# Mutations in a minibinder against a Campylobacter DUF177 protein

The target was a DUF177 domain-containing protein from Campylobacter, possibly a single domain of it. Its site comprised a helix carrying acidic and polar residues, neighbouring strands and several aspartate-bearing loops. All structures and binding effects described here were computed, and none was measured.

Target sequence: MKIAFAKVANKNIDFELKDKNLNFSGILKRLDPKLVECLGKMKGEISYICDRCGCEMTLPVDQDVKLILSEGIYVDKENELSDTMEFFDGDIDLNEVFKSELEAFKSDYFYCENCRNL

Starting 94-residue minibinder: NPQEEGRKAYRVMLDILGLKTESMKESLFKFVIKKYSFDFSVRLLKLLARNTNDIELLKILVKFLKIEFKLSDEEYEEIAFDVISDYYRYQRRQ

Predicted starting complex, target first:
Amino acid sequence: MKIAFAKVANKNIDFELKDKNLNFSGILKRLDPKLVECLGKMKGEISYICDRCGCEMTLPVDQDVKLILSEGIYVDKENELSDTMEFFDGDIDLNEVFKSELEAFKSDYFYCENCRNL
Amino acid sequence: NPQEEGRKAYRVMLDILGLKTESMKESLFKFVIKKYSFDFSVRLLKLLARNTNDIELLKILVKFLKIEFKLSDEEYEEIAFDVISDYYRYQRRQ
Repeated sequence: MKIAFAKVANKNIDFELKDKNLNFSGILKRLDPKLVECLGKMKGEISYICDRCGCEMTLPVDQDVKLILSEGIYVDKENELSDTMEFFDGDIDLNEVFKSELEAFKSDYFYCENCRNL
Repeated sequence: NPQEEGRKAYRVMLDILGLKTESMKESLFKFVIKKYSFDFSVRLLKLLARNTNDIELLKILVKFLKIEFKLSDEEYEEIAFDVISDYYRYQRRQ
């Protein structure tokens, strides 16, 4: 799902993406001529492999998402820890935002019920 | 913040895999693990294991992790097992 930066004006734009049993939904809000804020939630379940024993499990996901989406290079004058994604073709790629946030979530460790308690 | 650390690690993983040569990938990884924490570096390795087709690269990168963070043989072997196991688990699903 791509949304042009120019389309995000005075009114917020609602979005919703689904991947199997995982939902990513929220709003896009214009911050300035080159910046759009993404405020959303990634909620549901994913198939996962236990990081200890390697068994298949269902991993619940309930993540708030707050990102700055930049049309072109973002100059962070305050600090490098700003949560920003840059796009260079004039479009916001919400599939890429979704992929990025899910992969970020999965970079942590998760264990099945059998492994969680020793 | 784990989500912020994960987001940074994902971006670095994409940068590494986007480089054209193994030598460039190794150099960028070595630079990154000197700059960031052990926990970040392990997140990065986990993401690389899930997203590369190059098992020999992963083996080299785990060695760099051992050297930089002065891991014991036991710590190294545990991380190497986890990383290599992730590689093969995700290859079977592809």

Binder helix 1 lay against target Asp83, Glu101 and Ala104, helix 3 against Tyr48, Asp51 and Lys106 to Tyr109, and helix 5 near Ile49, Asp51 and Glu56. Each mutant was compared with its parent, the best design up to that point.

## L47V+R89D

L47V+R89D was predicted to be deleterious. In helix 3, Leu47 had rested against target Glu103 and Ser107, which the shorter valine only grazed. In helix 5, Asp89 kept arginine's contact with target Ile49 but brought negative charge to an acidic neighbourhood. Either change could have been responsible.

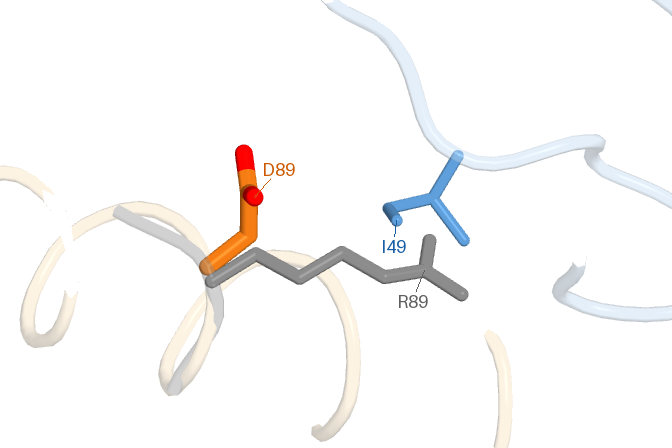
R89D beside target Ile49, with the old binder laid onto the new pose (old side chain gray, new orange, target blue). Only one of the repeated predictions is pictured each time, with dashes for its possible hydrogen bonds; the text follows the consensus of the predictions, so the two can differ.

## R43K+L47I+R50W

The modelled interface deteriorated sharply with R43K+L47I+R50W, and no reliable pose emerged. The parent's Arg43 and Arg50, which flanked Leu47 in helix 3, had formed salt bridges with target Asp108 and Asp51, respectively. Disturbing both together may have been too costly.

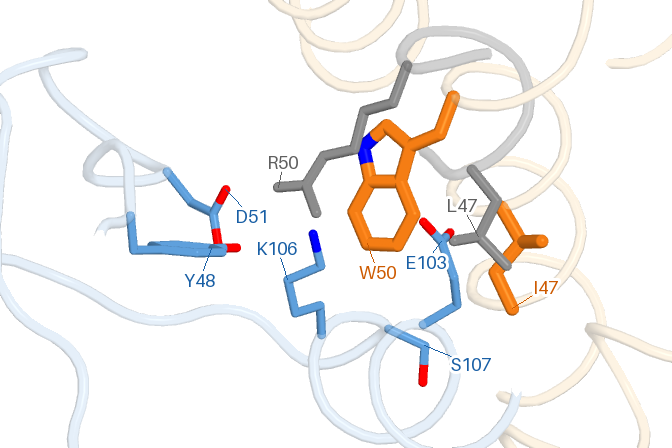
R50W and L47I with target Tyr48, Asp51, Glu103, Lys106 and Ser107.

## E4Q+K8L

Predicted affinity rose with E4Q+K8L, which became the parent. Glu4 in helix 1 had sat close to the like-charged target Asp83, whereas neutral Gln4 hydrogen-bonded to it. Relief of repulsion was the likely explanation, although K8L, which made no steady target contact before or after, was not tested separately.

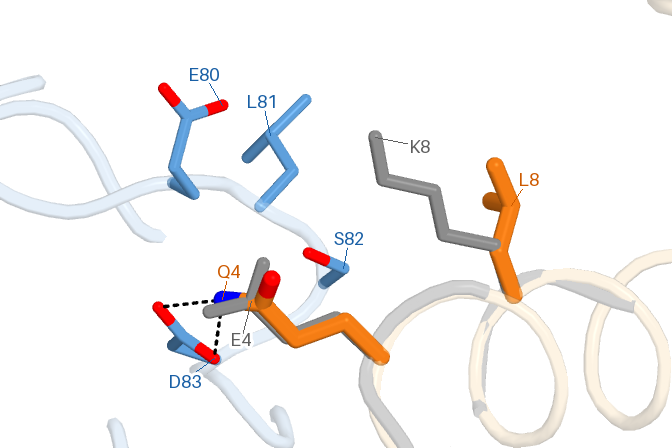
E4Q and K8L near target Glu80, Leu81, Ser82 and Asp83.

## G6H+R7N

G6H+R7N was expected to be a much weaker binder, and could not be placed reliably. Arg7 had bridged target Asp83 and Glu101, which short, neutral asparagine could not do. Histidine also added bulk where Gly6 had skirted target Ala104 and Ser107.

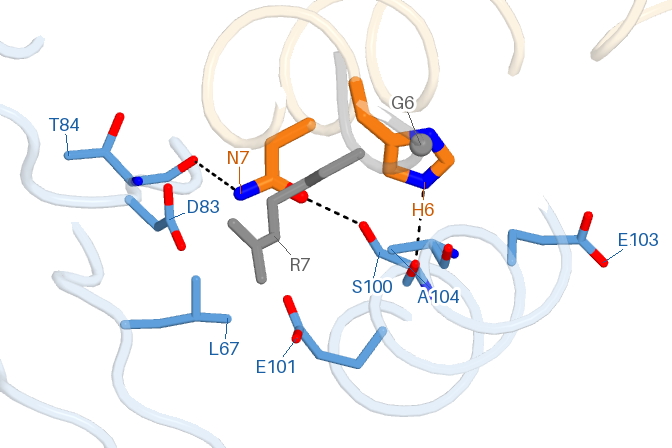
R7N and G6H among target Asp83, Glu101, Glu103 and Ala104.

## R7L+R11V

Predicted affinity fell steeply for R7L+R11V, leaving the pose uncertain. Nonpolar side chains could replace neither the salt bridges of Arg7 nor the hydrogen bonds from Arg11 to the backbone of target Leu81 and Thr84.

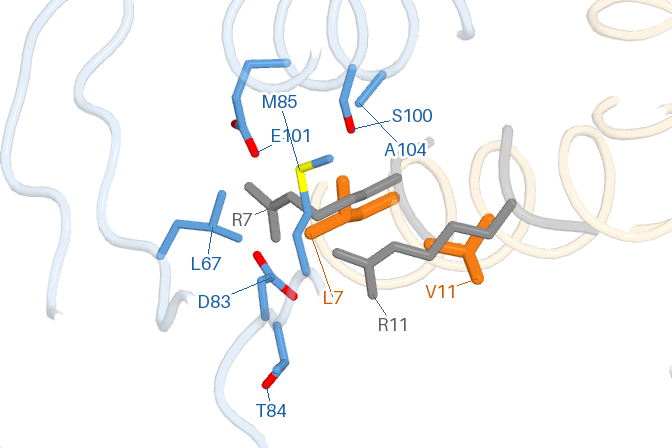
R7L and R11V with target Leu67, Asp83, Thr84 and Glu101.

## R11V+R50F

R11V+R50F was predicted to be strongly deleterious, with no dependable pose. Besides removing the hydrogen bonds of Arg11, it eliminated polar links from Arg50 to target Tyr48, Asp51 and Lys106. The two losses could not be weighed separately.

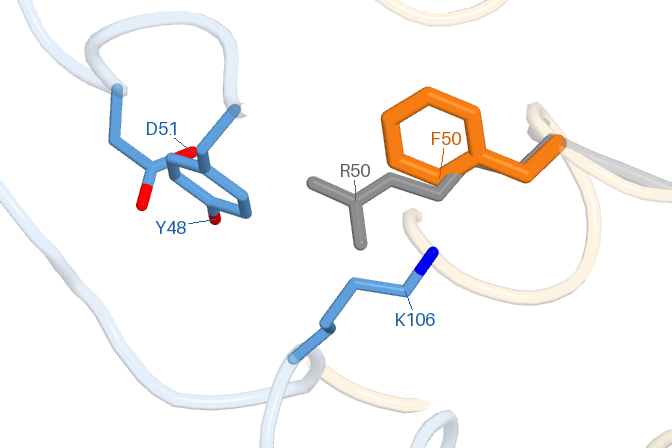
R50F near target Tyr48, Asp51 and Lys106, with the mutant laid onto the earlier design's pose.

## D86K

D86K was expected to be a stronger binder and was adopted. Asp86 in helix 5 had faced target Asp51, and lysine turned this like-charge pairing into a salt bridge. Binder Arg50 lost its own bridge to Asp51, suggesting that Lys86 had taken over that role.

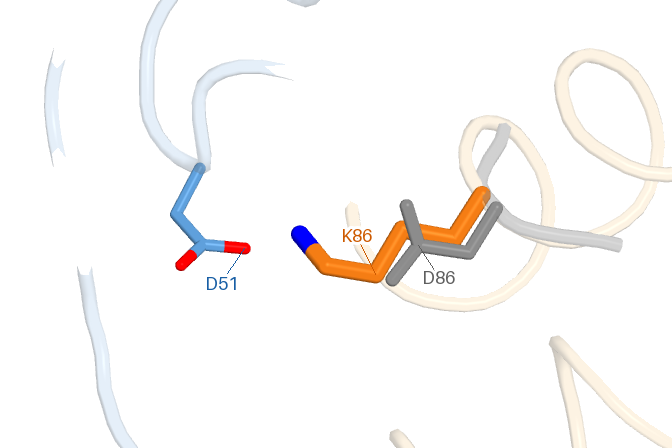
D86K opposite target Asp51.

## G6T+D82R

With G6T+D82R, the modelled interface deteriorated greatly and its geometry became uncertain. Binder Asp82 had only brushed target Asp51, so arginine there offered a complementary charge in principle. Branched threonine may have crowded target Ala104 and Ser107 beside Gly6, but neither mutation was isolated.

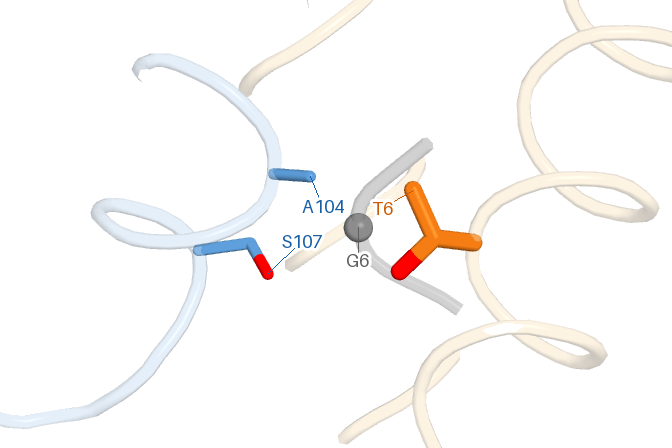
G6T next to target Ala104 and Ser107.

## Q3A+R89Q

Q3A+R89Q lowered predicted affinity. Gln3 in helix 1 had hydrogen-bonded to target Gln63 and Glu101 and leaned on Ala104, while alanine made no steady contact. Gln89 still reached target Ile49 but no longer Gly54. Both shorter residues apparently covered less of the site.

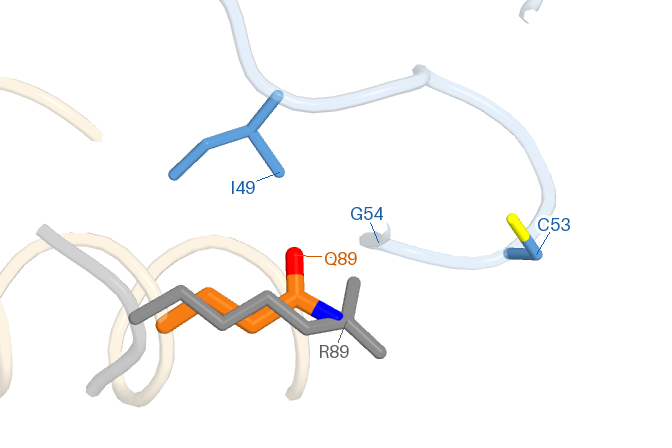
R89Q near target Ile49, Cys53 and Gly54.

## Q3L+K46I+K86E

Q3L+K46I+K86E was expected to be a far weaker binder, and yielded no trustworthy pose. Both binder lysines had paired with target Asp51; the mutant removed one charge and reversed the other, probably restoring repulsion. Leucine also lacked the hydrogen-bonding amide of Gln3.

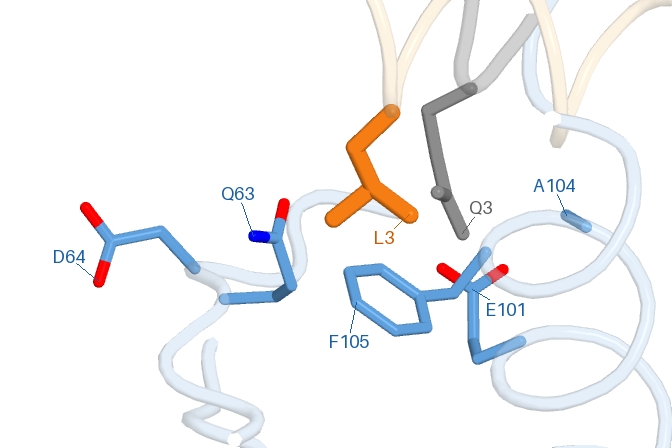
Q3L with target Gln63, Glu101, Ala104 and Phe105.

## G6K+R7K

Predicted affinity dropped sharply with G6K+R7K. Yet Lys7 kept the salt bridges to target Asp83 and Glu101, and Lys6 added one to Asp108. Binder Gln3 lost its hold on target Glu101 and Ala104, hinting that helix 1 had shifted, but the contacts did not fully explain so large a decline.

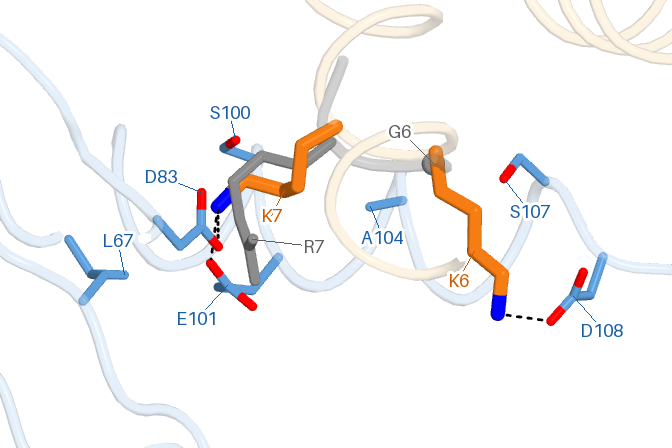
R7K and G6K with target Asp83, Glu101, Ala104 and Asp108.

## K46V

K46V was predicted to be deleterious. Lys46 in helix 3 had formed a salt bridge with target Asp51 and hydrogen bonds with Tyr48 and the backbone of Lys106 and Asp108. Valine merely touched target Tyr109. This single mutation suggested that the polar pocket favoured a long, positively charged donor.

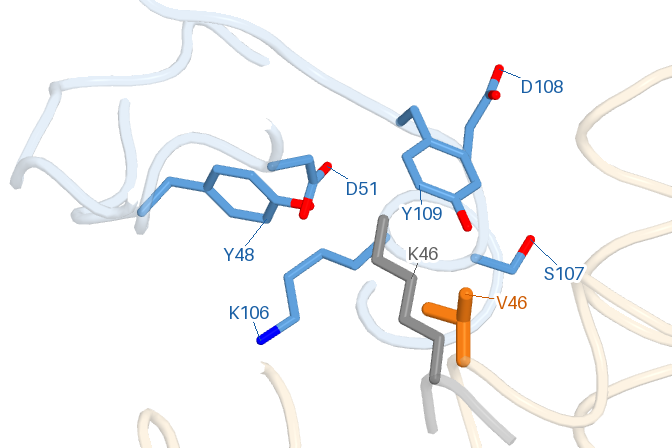
K46V among target Tyr48, Asp51, Lys106, Asp108 and Tyr109.

## L14P+L47Y

The modelled interface deteriorated markedly with L14P+L47Y. Tyr47 preserved leucine's contact with target Ser107 and added a hydrogen bond to the Glu103 backbone, but binder Arg43 and Arg50 lost hydrogen bonds to the target backbone. Leu14 had only grazed target Glu96; proline lost that contact and may have distorted helix 1.

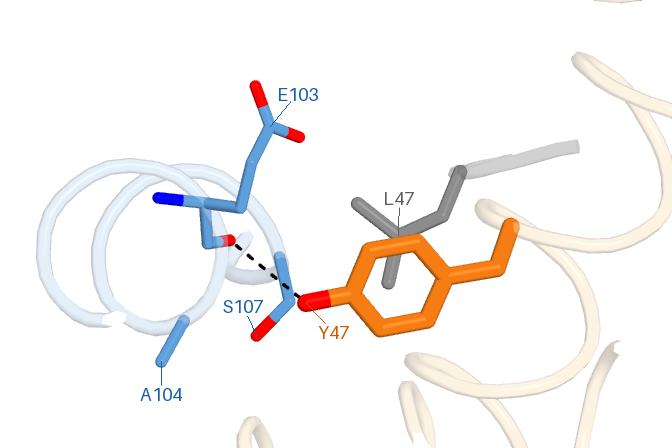
L47Y beside target Glu103, Ala104 and Ser107.

## L47A+R93K

L47A+R93K was expected to be a weaker binder. Alanine gave up leucine's contact with target Ser107, and neighbouring binder Lys46 lost hydrogen bonds. In helix 5, Arg93 had lain against target Ile49, whereas lysine only skimmed Ser47, Tyr48 and Glu56. Looser packing at either position was a plausible cause.

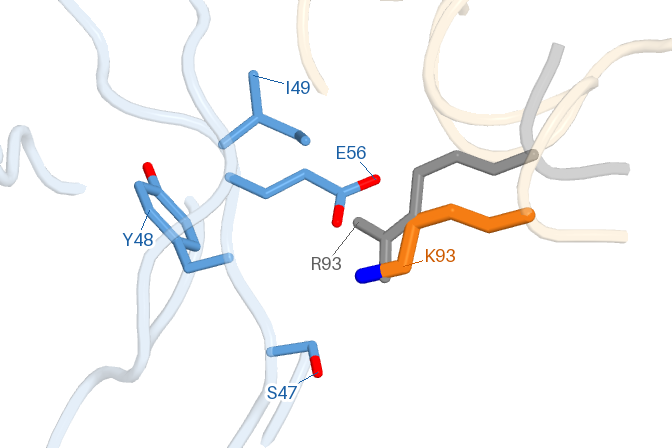
R93K near target Ser47, Tyr48, Ile49 and Glu56.

## L47I+R50W+L65V

L47I+R50W+L65V was predicted to be beneficial and became the parent. Arg50 had been lying near the like-charged target Lys106; tryptophan removed that repulsion and spread across target Tyr48, Glu103, Lys106 and Ser107. Ile47 maintained contact with target Ser107, and position 65 in helix 4 remained outside the interface.

L47I and R50W had fared badly alongside R43K. This time Arg43 was intact and Lys86 paired with target Asp51, either of which could explain the difference, although L65V and the earlier helix 1 mutations were also present.

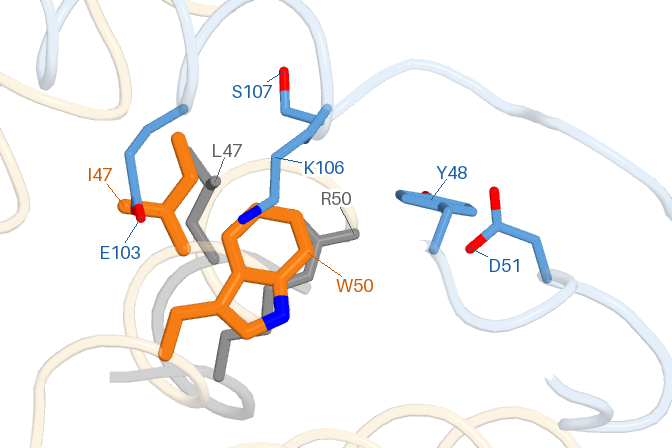
R50W and L47I against target Tyr48, Glu103, Lys106 and Ser107.

## Q3M+R89Y

The modelled interface improved with Q3M+R89Y, and both mutations were retained. Met3 traded glutamine's hydrogen bonds for packing against target Gln63, Glu101, Ala104 and Phe105. Arg89 had contacted target Ile49 and Gly54, whereas tyrosine lay along Ser47, Tyr48, Ile49 and Glu56. Broader surface coverage probably helped, though the benefit could not be apportioned.

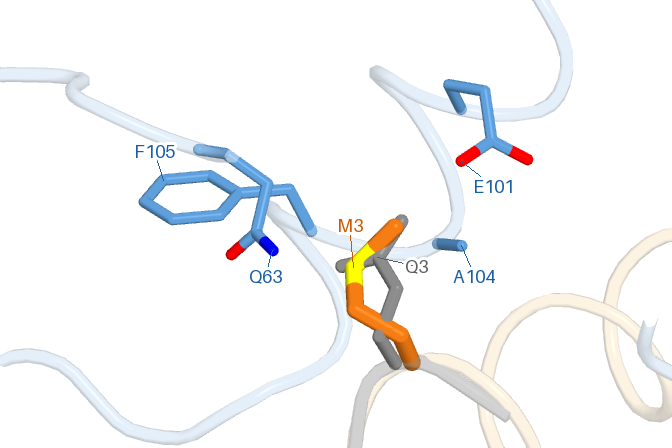
Q3M with target Gln63, Glu101, Ala104 and Phe105.

## V42T+W50L

Predicted affinity fell with V42T+W50L. Thr42 hydrogen-bonded to target Tyr109, which valine had hardly reached. Leu50, however, touched only target Tyr48, giving up tryptophan's contacts with Lys106 and Ser107. The smaller footprint may have outweighed the new bond.

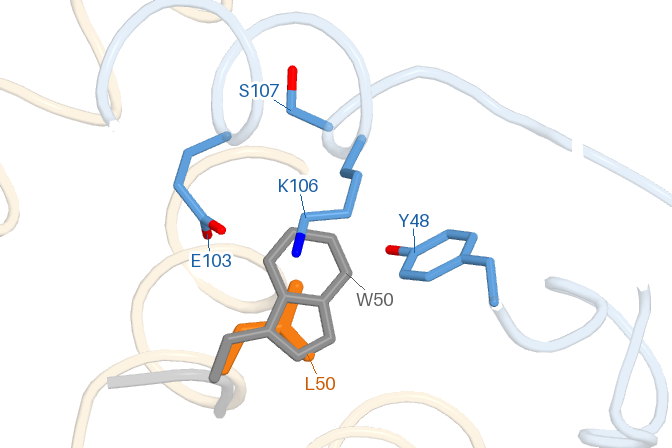
W50L near target Tyr48, Glu103, Lys106 and Ser107.

## G6I+R43Q

G6I+R43Q was predicted to be highly deleterious, and its pose was unreliable. Arg43 had hydrogen-bonded to target Ser107 and formed a salt bridge with Asp108, which glutamine could not reproduce. Isoleucine again placed bulk at binder position 6, beside target Ala104.

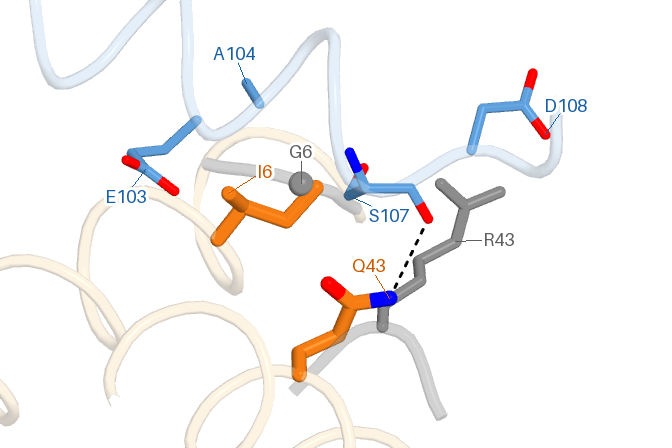
R43Q and G6I with target Glu103, Ala104, Ser107 and Asp108.

## D15I+G18S

D15I+G18S was predicted to be neutral and was not kept. Neither helix 1 position made steady target contact before or after mutation. A hydrogen bond from binder Asp39 to target Tyr109 disappeared without evident cost.

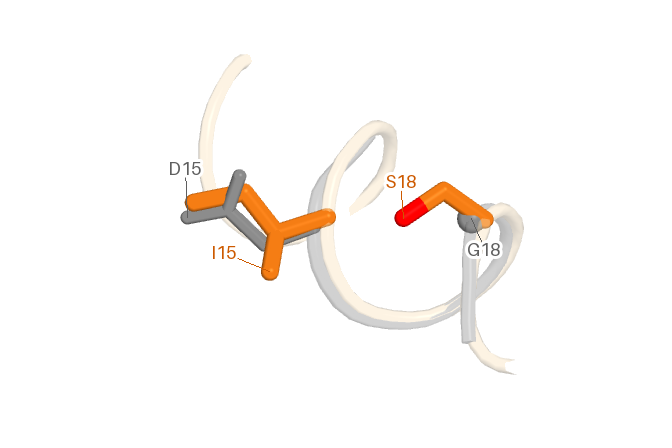
D15I and G18S, with no target residue close enough to be drawn.

## Final design and target preferences

The best design combined Q3M, E4Q, K8L, L47I, R50W, L65V, D86K and R89Y. It had a confidently modelled interface and was expected to be a much stronger binder than the starting design.

Final sequence: NPMQEGRLAYRVMLDILGLKTESMKESLFKFVIKKYSFDFSVRLLKILAWNTNDIELLKILVKFVKIEFKLSDEEYEEIAFDVISKYYYYQRRQ

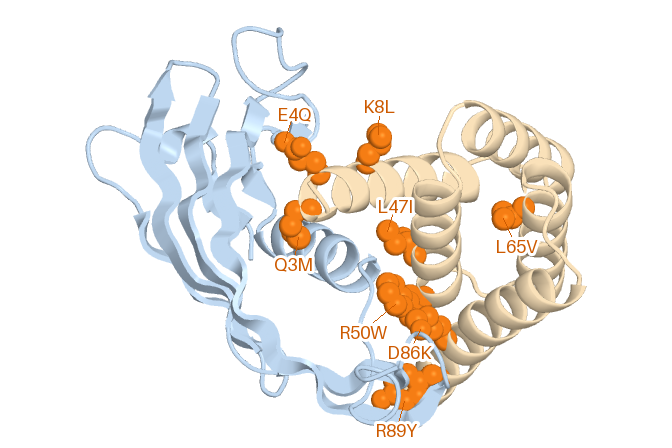
The final complex, with the target pale blue, the binder pale orange and side chains differing from the start as orange spheres.

The predictions favoured positive binder residues opposite the target's carboxylates: Arg7 at Asp83 and Glu101, Arg43 at Asp108, and Lys46 and Lys86 at Asp51. Only the lysines were supported by single mutations. Binder Arg11 and Gln4 supplied hydrogen bonds around target Leu81 to Thr84.

Around these polar anchors, the predictions favoured side chains that covered the surface: Met3 by target Ala104 and Phe105, Trp50 across Tyr48 and Lys106, Tyr89 along the Ile49 strand, and leucine or isoleucine at binder position 47 against Ser107.

They argued against acidic residues facing target Asp51 or Asp83, smaller side chains at the packing positions, and proline within helix 1. Every mutant that replaced binder Gly6, Arg7, Arg11 or Arg43 was predicted to bind far more weakly. Although each carried more than one mutation, the pattern favoured keeping those arginines and leaving position 6 as glycine.